The target is a DUF1801 domain-containing protein from Serratia.

Target sequence: MVQQVRRIAAACGNGVTESVKYGGIMFAHSQFFCGVFAYRHHVTVEFGHGYRLADSHNQLEGSGQYRRHIKLHSPAEVKSKHLADYIQQAYALTTG

Starting nanobody, numbered sequentially along the chain: EVQLVESGGGLVQAGGSLRLSCVASGITLSGNLVAWYRQPPGNERDWVATIYRRYTNYADSVKGRFTVSRDNAKNTLYLQMNSLEPEDTATYYCWDSHGDIWGQGTLVTVSS

Predicted complex (target, then binder):
């Protein structure tokens, strides 16, 4: 699952960079827009400015002021939770 | 069962054009984030272009020369490559984000 998320993030556009931080991979385009973290039974994708994302599919979790995340328990959830839509939105915020 | 098949590669002179196709079976490309990558001889795969719904994005090295498009009725992804340069020589792969699936690749050789 982690490699699938990495490819989605990298494919959003030019200039996406990766950093290994906090036990995961952080993705940036001038600023960080999401990170992916592997746990024993799931993968979490975190959005530092998740409050700015349109949650059209009701998949964002998190109660903090800024951060939201999506948990993935299987590769099929990449599609069923619309992960590419949220990652693309987060990337787009870095271009504006 | 799930398969992506690239075609349209070949030998072309610098300045020429090619159109690559990627036909999907067992998976529907519409609504997916799908992309073209390329692997130059002796190098790693590099991202080339992405299409997601109405959005397209391109690597800086191909902007203005390459156009990605999709025909949902034919379940086919296209890459129109114009003004080809020797540096574009590579095996070109299509990739689907939902299945994390690659095609077999189609070789493009651009001669000077």
């Amino acid at each position: 699952m982690v490699q699938q998320v990495r490819r989605i993030a990298a494919a959003c556009g030019n200039g996406v960079t990766e950093s290994v931080k906090y036990g995961g991979i952080m993705f940036a385009h001038s600023q960080f827009f999401c990170g992916v973290f592997a746990y024993r039974h799931h993968v979490t994708v975190e959005f530092g400015h998740g409050y700015r994302l349109a949650d059209s599919h009701n998949q964002l979790e998190g109660s903090g002021q800024y951060r939201r995340h999506i948990k993935l328990h299987s590769p099929a959830e990449v599609k069923s939770k619309h992960l590419a839509d949220y990652i693309q939105q987060a990337y787009a915020l870095t271009t504006g | 069962e799930v398969q992506l098949v690239e075609s349209g590669g070949g030998l072309v002179q610098a300045g020429g054009s090619l159109r690559l196709s990627c036909v999907a079976s067992g998976i529907t490309l519409s609504g997916n984030l799908v992309a073209w990558y390329r692997q130059p001889p002796g190098n790693e795969r590099d991202w080339v272009a992405t299409i997601y719904r109405r959005y397209t994005n391109y690597a800086d090295s191909v902007k203005g020369r390459f156009t990605v498009s999709r025909d949902n009725a034919k379940n086919t992804l296209y890459l129109q490559m114009n003004s080809l340069e020797p540096e574009d020589t590579a095996t070109y792969y299509c990739w689907d984000s939902h299945g994390d699936i690659w095609g077999q690749g189609t070789l493009v050789t651009v001669s000077s």

All structures and binding effects here are predicted by computer, and none has been measured.

The first mutant combines L33M in CDR1 with Y52F in CDR2, and is predicted to stabilize the complex. M33 keeps leucine's contact with target A84 and also reaches I8. F52 gives up tyrosine's hydrogen bond to target D85 but lies against A84, D85 and Q88. Extra nonpolar contact may explain the gain, though neither swap is tested alone. This becomes the incumbent, the design to beat.

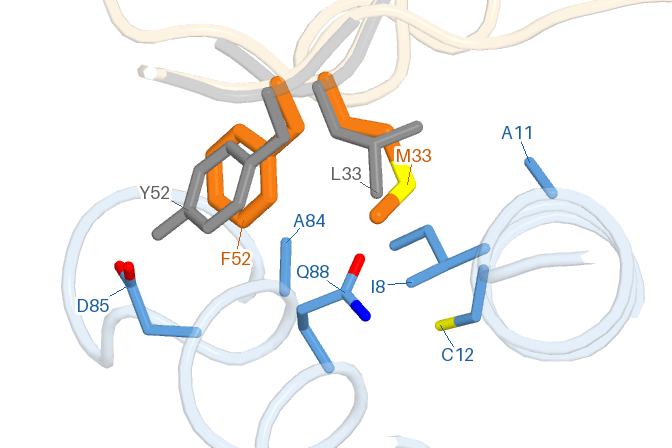
L33M and Y52F near target I8, A84, D85 and Q88, with old side chains gray, new ones orange and target residues blue. In every panel, a dashed line is a polar contact in that particular model; the discussion ignores those that don't recur across predictions.

Pairing R53F in CDR2 with D100S in CDR3 is predicted to destabilize the complex severely. R53 and D100 form salt bridges with target D85 and R7, respectively, and neither replacement is charged. The mutant cannot be placed reliably on the target, so blaming the missing bridges is an inference.

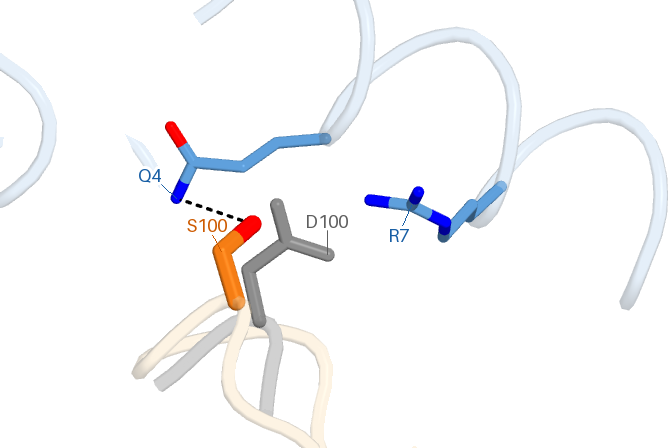
D100S beside target Q4 and R7.

With M33F and D100E, the prediction is a less stable complex. The ring adds contacts with target A11 and C12, while binder T50 stops resting against A11, perhaps through crowding. E100 retains the bridge to target R7, so the contacts do not clearly explain the loss.

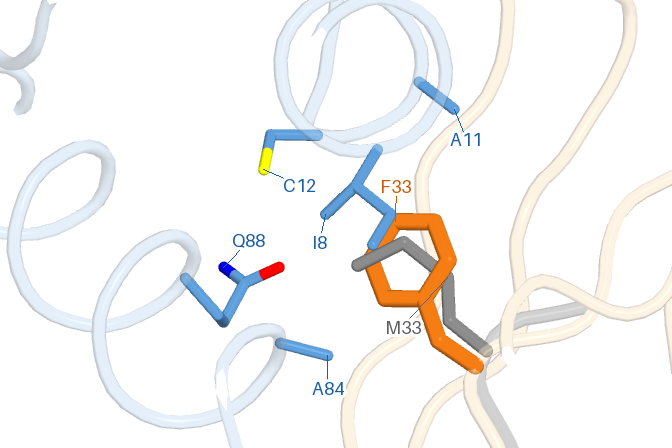
M33F among target I8, A11, C12 and A84.

F52Y and R53K in CDR2, plus S97R in CDR3, bring a large predicted destabilization. No trustworthy binding arrangement emerges. Binder S97 sits against target I8 with its backbone bonded to Q4, where arginine may be too bulky, but its share of the damage is unknown.

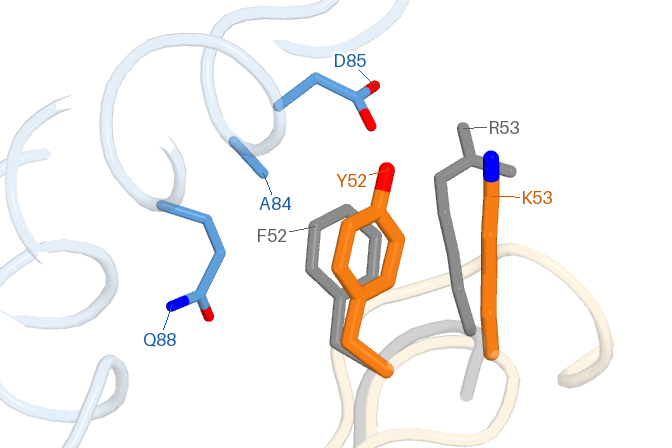
F52Y and R53K overlaid on the earlier design's pose, near target A84, D85 and Q88.

F52L alone is predicted to stabilize the complex, and is carried forward. Leucine covers the same target residues, A84, D85 and Q88, so a ring appears unnecessary. Nearby, binder Y55 gains a hydrogen bond to the backbone of target C12 and contact with Q88, while binder N57 leaves target G13. The smaller side chain may let CDR2 settle more snugly.

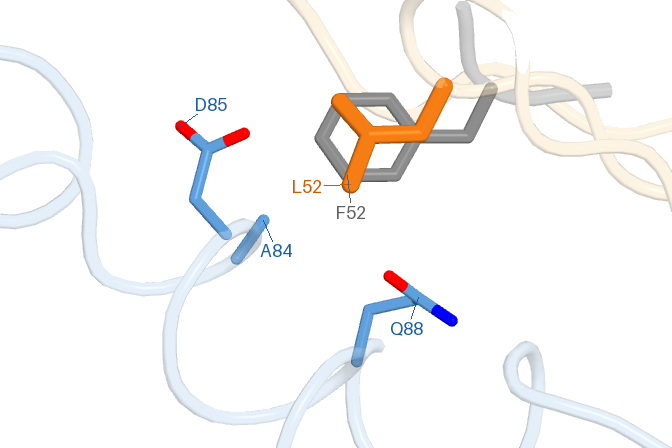
F52L next to target A84, D85 and Q88.

Two CDR2 swaps, R53K and Y55W, leave predicted stability about the same. Lysine preserves the bridge to target D85. Tryptophan loses tyrosine's hydrogen bond to target C12 but leans on C12 and Q88, possibly an even trade. The incumbent stays.

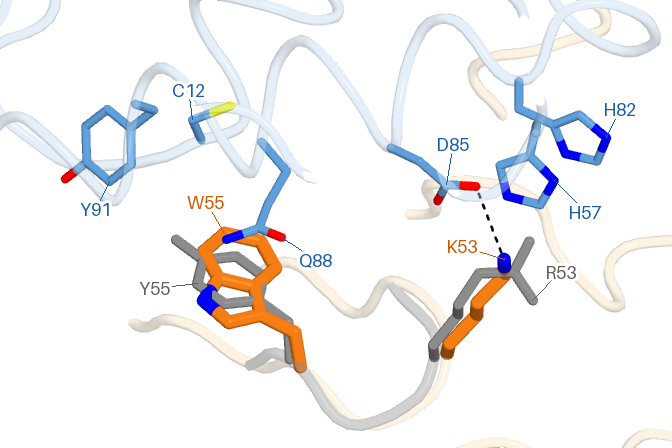
Y55W and R53K, with target C12, D85, Q88 and Y91.

H98R, in CDR3, is predicted to destabilize the complex. Both residues bond to target Q4 through the backbone and touch K79. With those contacts unchanged, repulsion between arginine and that lysine is a plausible cause.

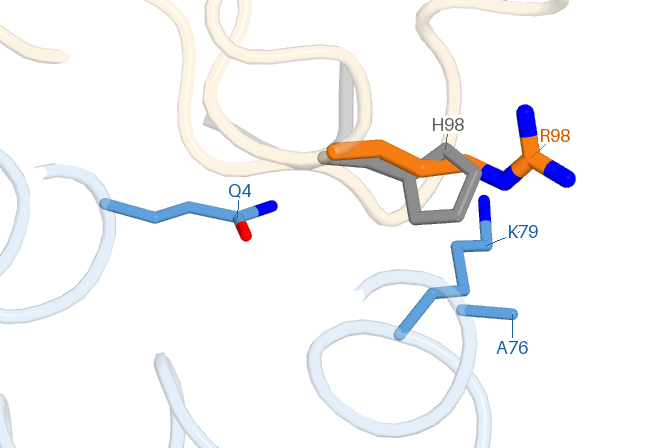
H98R near target Q4, A76 and K79.

For N57F in CDR2 with W95E and D100L in CDR3, the model predicts strong destabilization. It finds no dependable pose. The swaps remove N57's hydrogen bond to the backbone of target C12, W95's broad contact with target R7 and I8, and D100's bridge to R7. Any of these could matter.

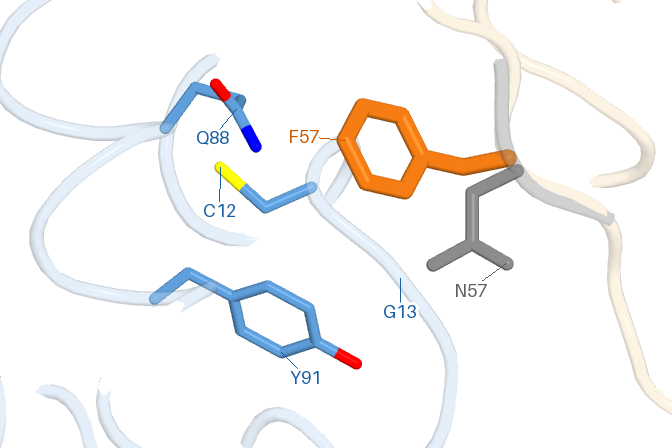
N57F overlaid on the earlier design's pose, near target C12, G13, Q88 and Y91.

R53K and Y55W return alongside H98V, and the mutant is predicted to stabilize the complex. The pair was neutral before, which points to valine, at least in this background. V98 keeps the backbone bond to target Q4 and the contact with K79, and the backbones of binder T28 and S30 now hydrogen-bond to K79. A compact neighbor may leave that lysine freer to meet CDR1. All three swaps enter the incumbent.

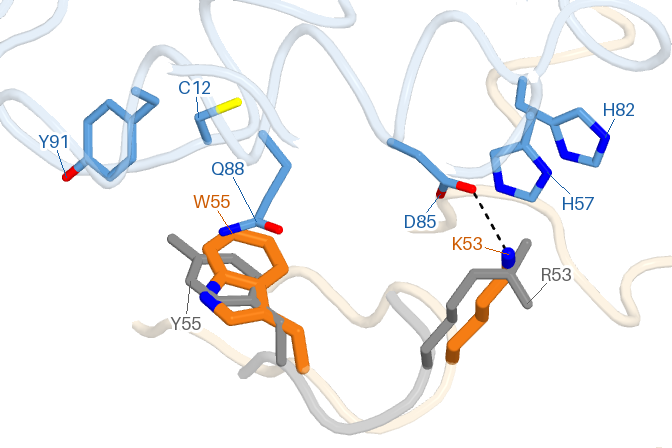
Y55W and R53K, shown with target C12, D85, Q88 and Y91.

Predicted stability hardly moves with S30R, Y58M and G99R, one in each CDR. Binder positions 30 and 58 lose their backbone bonds to target K79 and N14, and R99 only grazes target Q4, which glycine did not steadily contact. Those bonds may be individually modest contributors. The swaps are dropped.

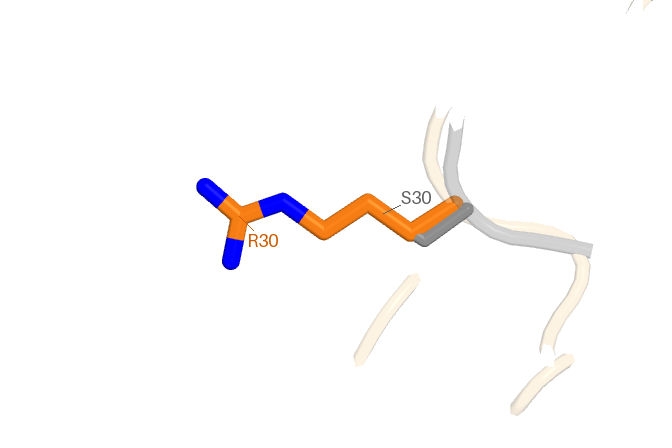
S30R, with no target residue near enough to draw.

N32T, A59P and V98I, again spanning the CDRs, are predicted to destabilize the complex. T32 loses asparagine's hydrogen bond to target K79, and the T28 and S30 bonds to it go too. Binder P59 stays marginal to target N14, but Y58 loses its bond there. I98 adds contact with target V78, apparently too little to compensate.

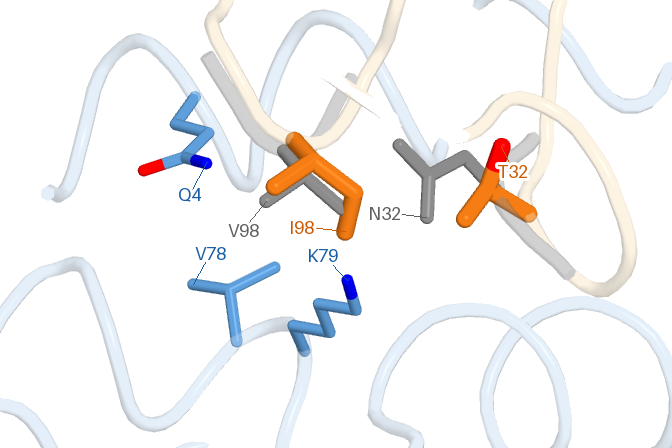
V98I and N32T around target Q4, V78 and K79.

S30R and Y58M without G99R make no real difference to predicted stability. This time R30 keeps the backbone bond to target K79, while M58 again only brushes N14. Neither side chain seems to offer anything, and the incumbent stands.

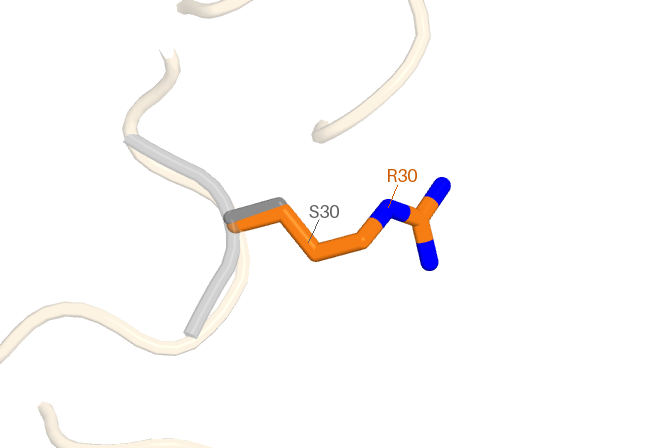
S30R, with no target residue within drawing range.

A steep predicted destabilization follows S30D, K53Q and W95H, in CDR1, CDR2 and CDR3. D30 loses contact with target K79, and neutral Q53 cannot form the salt bridge to D85. Where tryptophan covered target R7, I8 and A11, the smaller histidine merely skims R7. The lost bridge and lost nonpolar cover are likely causes, but cannot be separated.

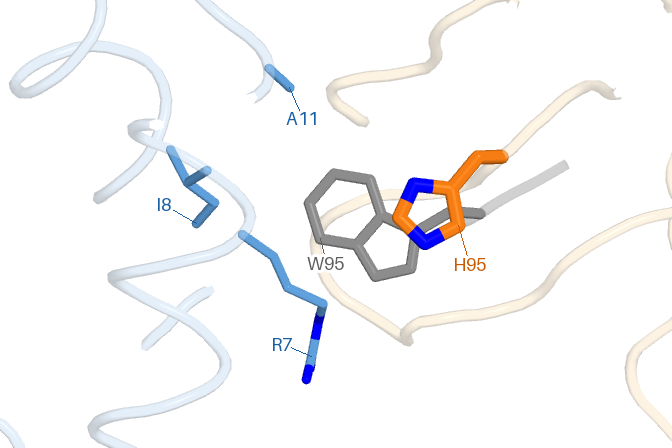
W95H facing target R7, I8 and A11.

V34T in CDR1 with G99R in CDR3 is predicted to be neutral for stability. Neither valine nor threonine at 34 steadily meets the target, and R99 again just grazes target Q4. Both seem peripheral, and neither is kept.

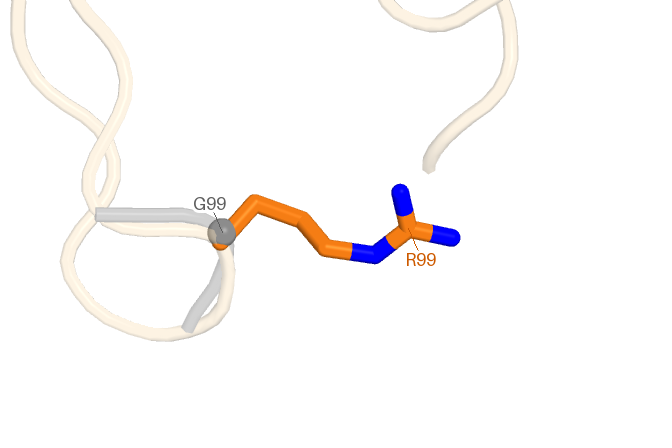
G99R, with no target residue close enough to show.

W55Q and D100Y are predicted to destabilize the complex greatly. Q55 still touches target Q88 but abandons C12. Y100 spreads over target Q3, Q4 and R7, yet has no charge to pair with R7. Binder L52 also slips off target D85. Broader contact at 100 apparently cannot make up for these losses.

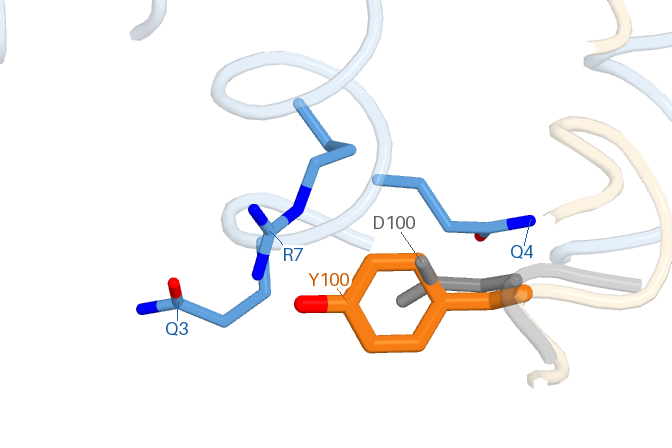
D100Y against target Q3, Q4 and R7.

Combining T50S in CDR2 with V98L and D100L also gives a large predicted destabilization. S50 preserves the hydrogen bond to the backbone of target A11. L98 keeps the Q4 bond but leaves target K79, as do binder S30 and N32, and L100 has no lasting target contact. Losing the hold on both R7 and K79 probably outweighs new contacts from binder M33 and N57.

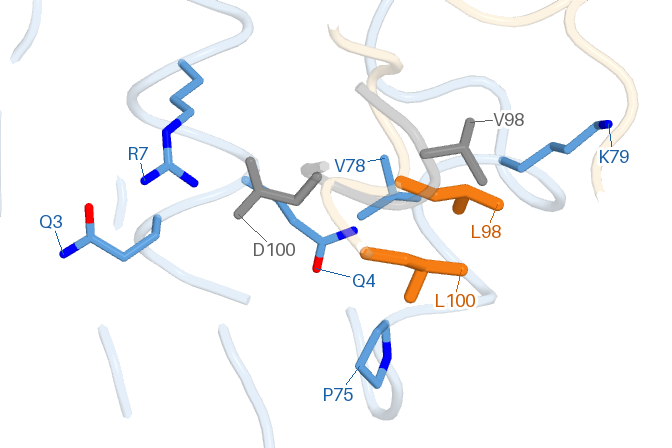
V98L and D100L near target Q4, R7, V78 and K79.

With N32Y in CDR1 and L52H, the complex is predicted to be far less stable. Y32 rests against target K79 instead of hydrogen-bonding to it, and the T28 and S30 bonds disappear. H52 keeps leucine's contacts and adds a hydrogen bond to target D85. Disruption around K79 may be responsible, as may the cost of burying a polar ring at 52.

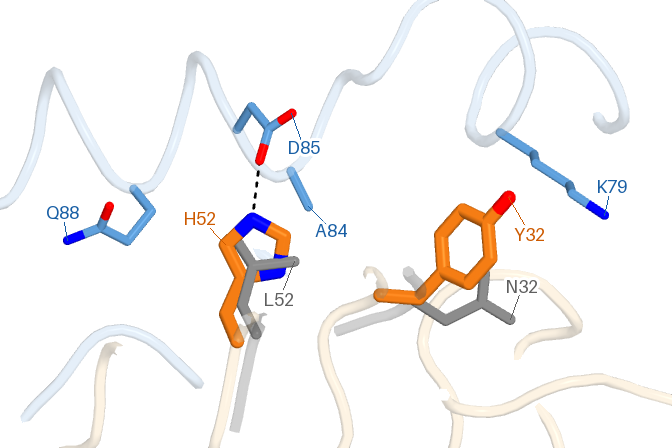
L52H and N32Y, with target K79, A84, D85 and Q88.

The best design overall carries L33M, Y52L, R53K, Y55W and H98V. It is predicted to form a far more stable complex than the starting nanobody, with a confidently modelled interface.

Final sequence: EVQLVESGGGLVQAGGSLRLSCVASGITLSGNMVAWYRQPPGNERDWVATILKRWTNYADSVKGRFTVSRDNAKNTLYLQMNSLEPEDTATYYCWDSVGDIWGQGTLVTVSS

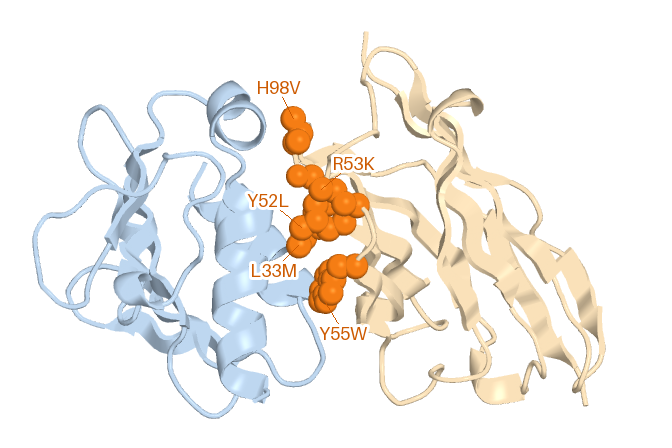
The whole final complex, target pale blue and binder pale orange, with side chains that differ from the start as orange spheres.

The predictions favor nonpolar cover over the target's helices: binder W95 across R7, I8 and A11, flexible M33 between I8 and A84, and leucine at 52 against A84, D85 and Q88. An aromatic residue at binder 55, tyrosine or tryptophan, suits target C12 and Q88. They also favor complementary charges, with lysine or arginine at binder 53 for target D85 and aspartate at 100 for target R7. Every mutant that removes either charge fares far worse, though always with other swaps present.

Around target K79, the preferred arrangement is a compact valine at binder 98 and asparagine at 32, with the CDR1 backbone accepting hydrogen bonds. The backbones of binder 97 and 98 hold target Q4, while W47, T50, N57 and D60 engage the target from A11 to N14. Binder positions 34, 58 and 99 tolerate the swaps tried without predicted gain. The predictions argue against arginine at 98 and, less directly, against polar rings at 52, shrinking W95, or trading a salt bridge for extra surface contact.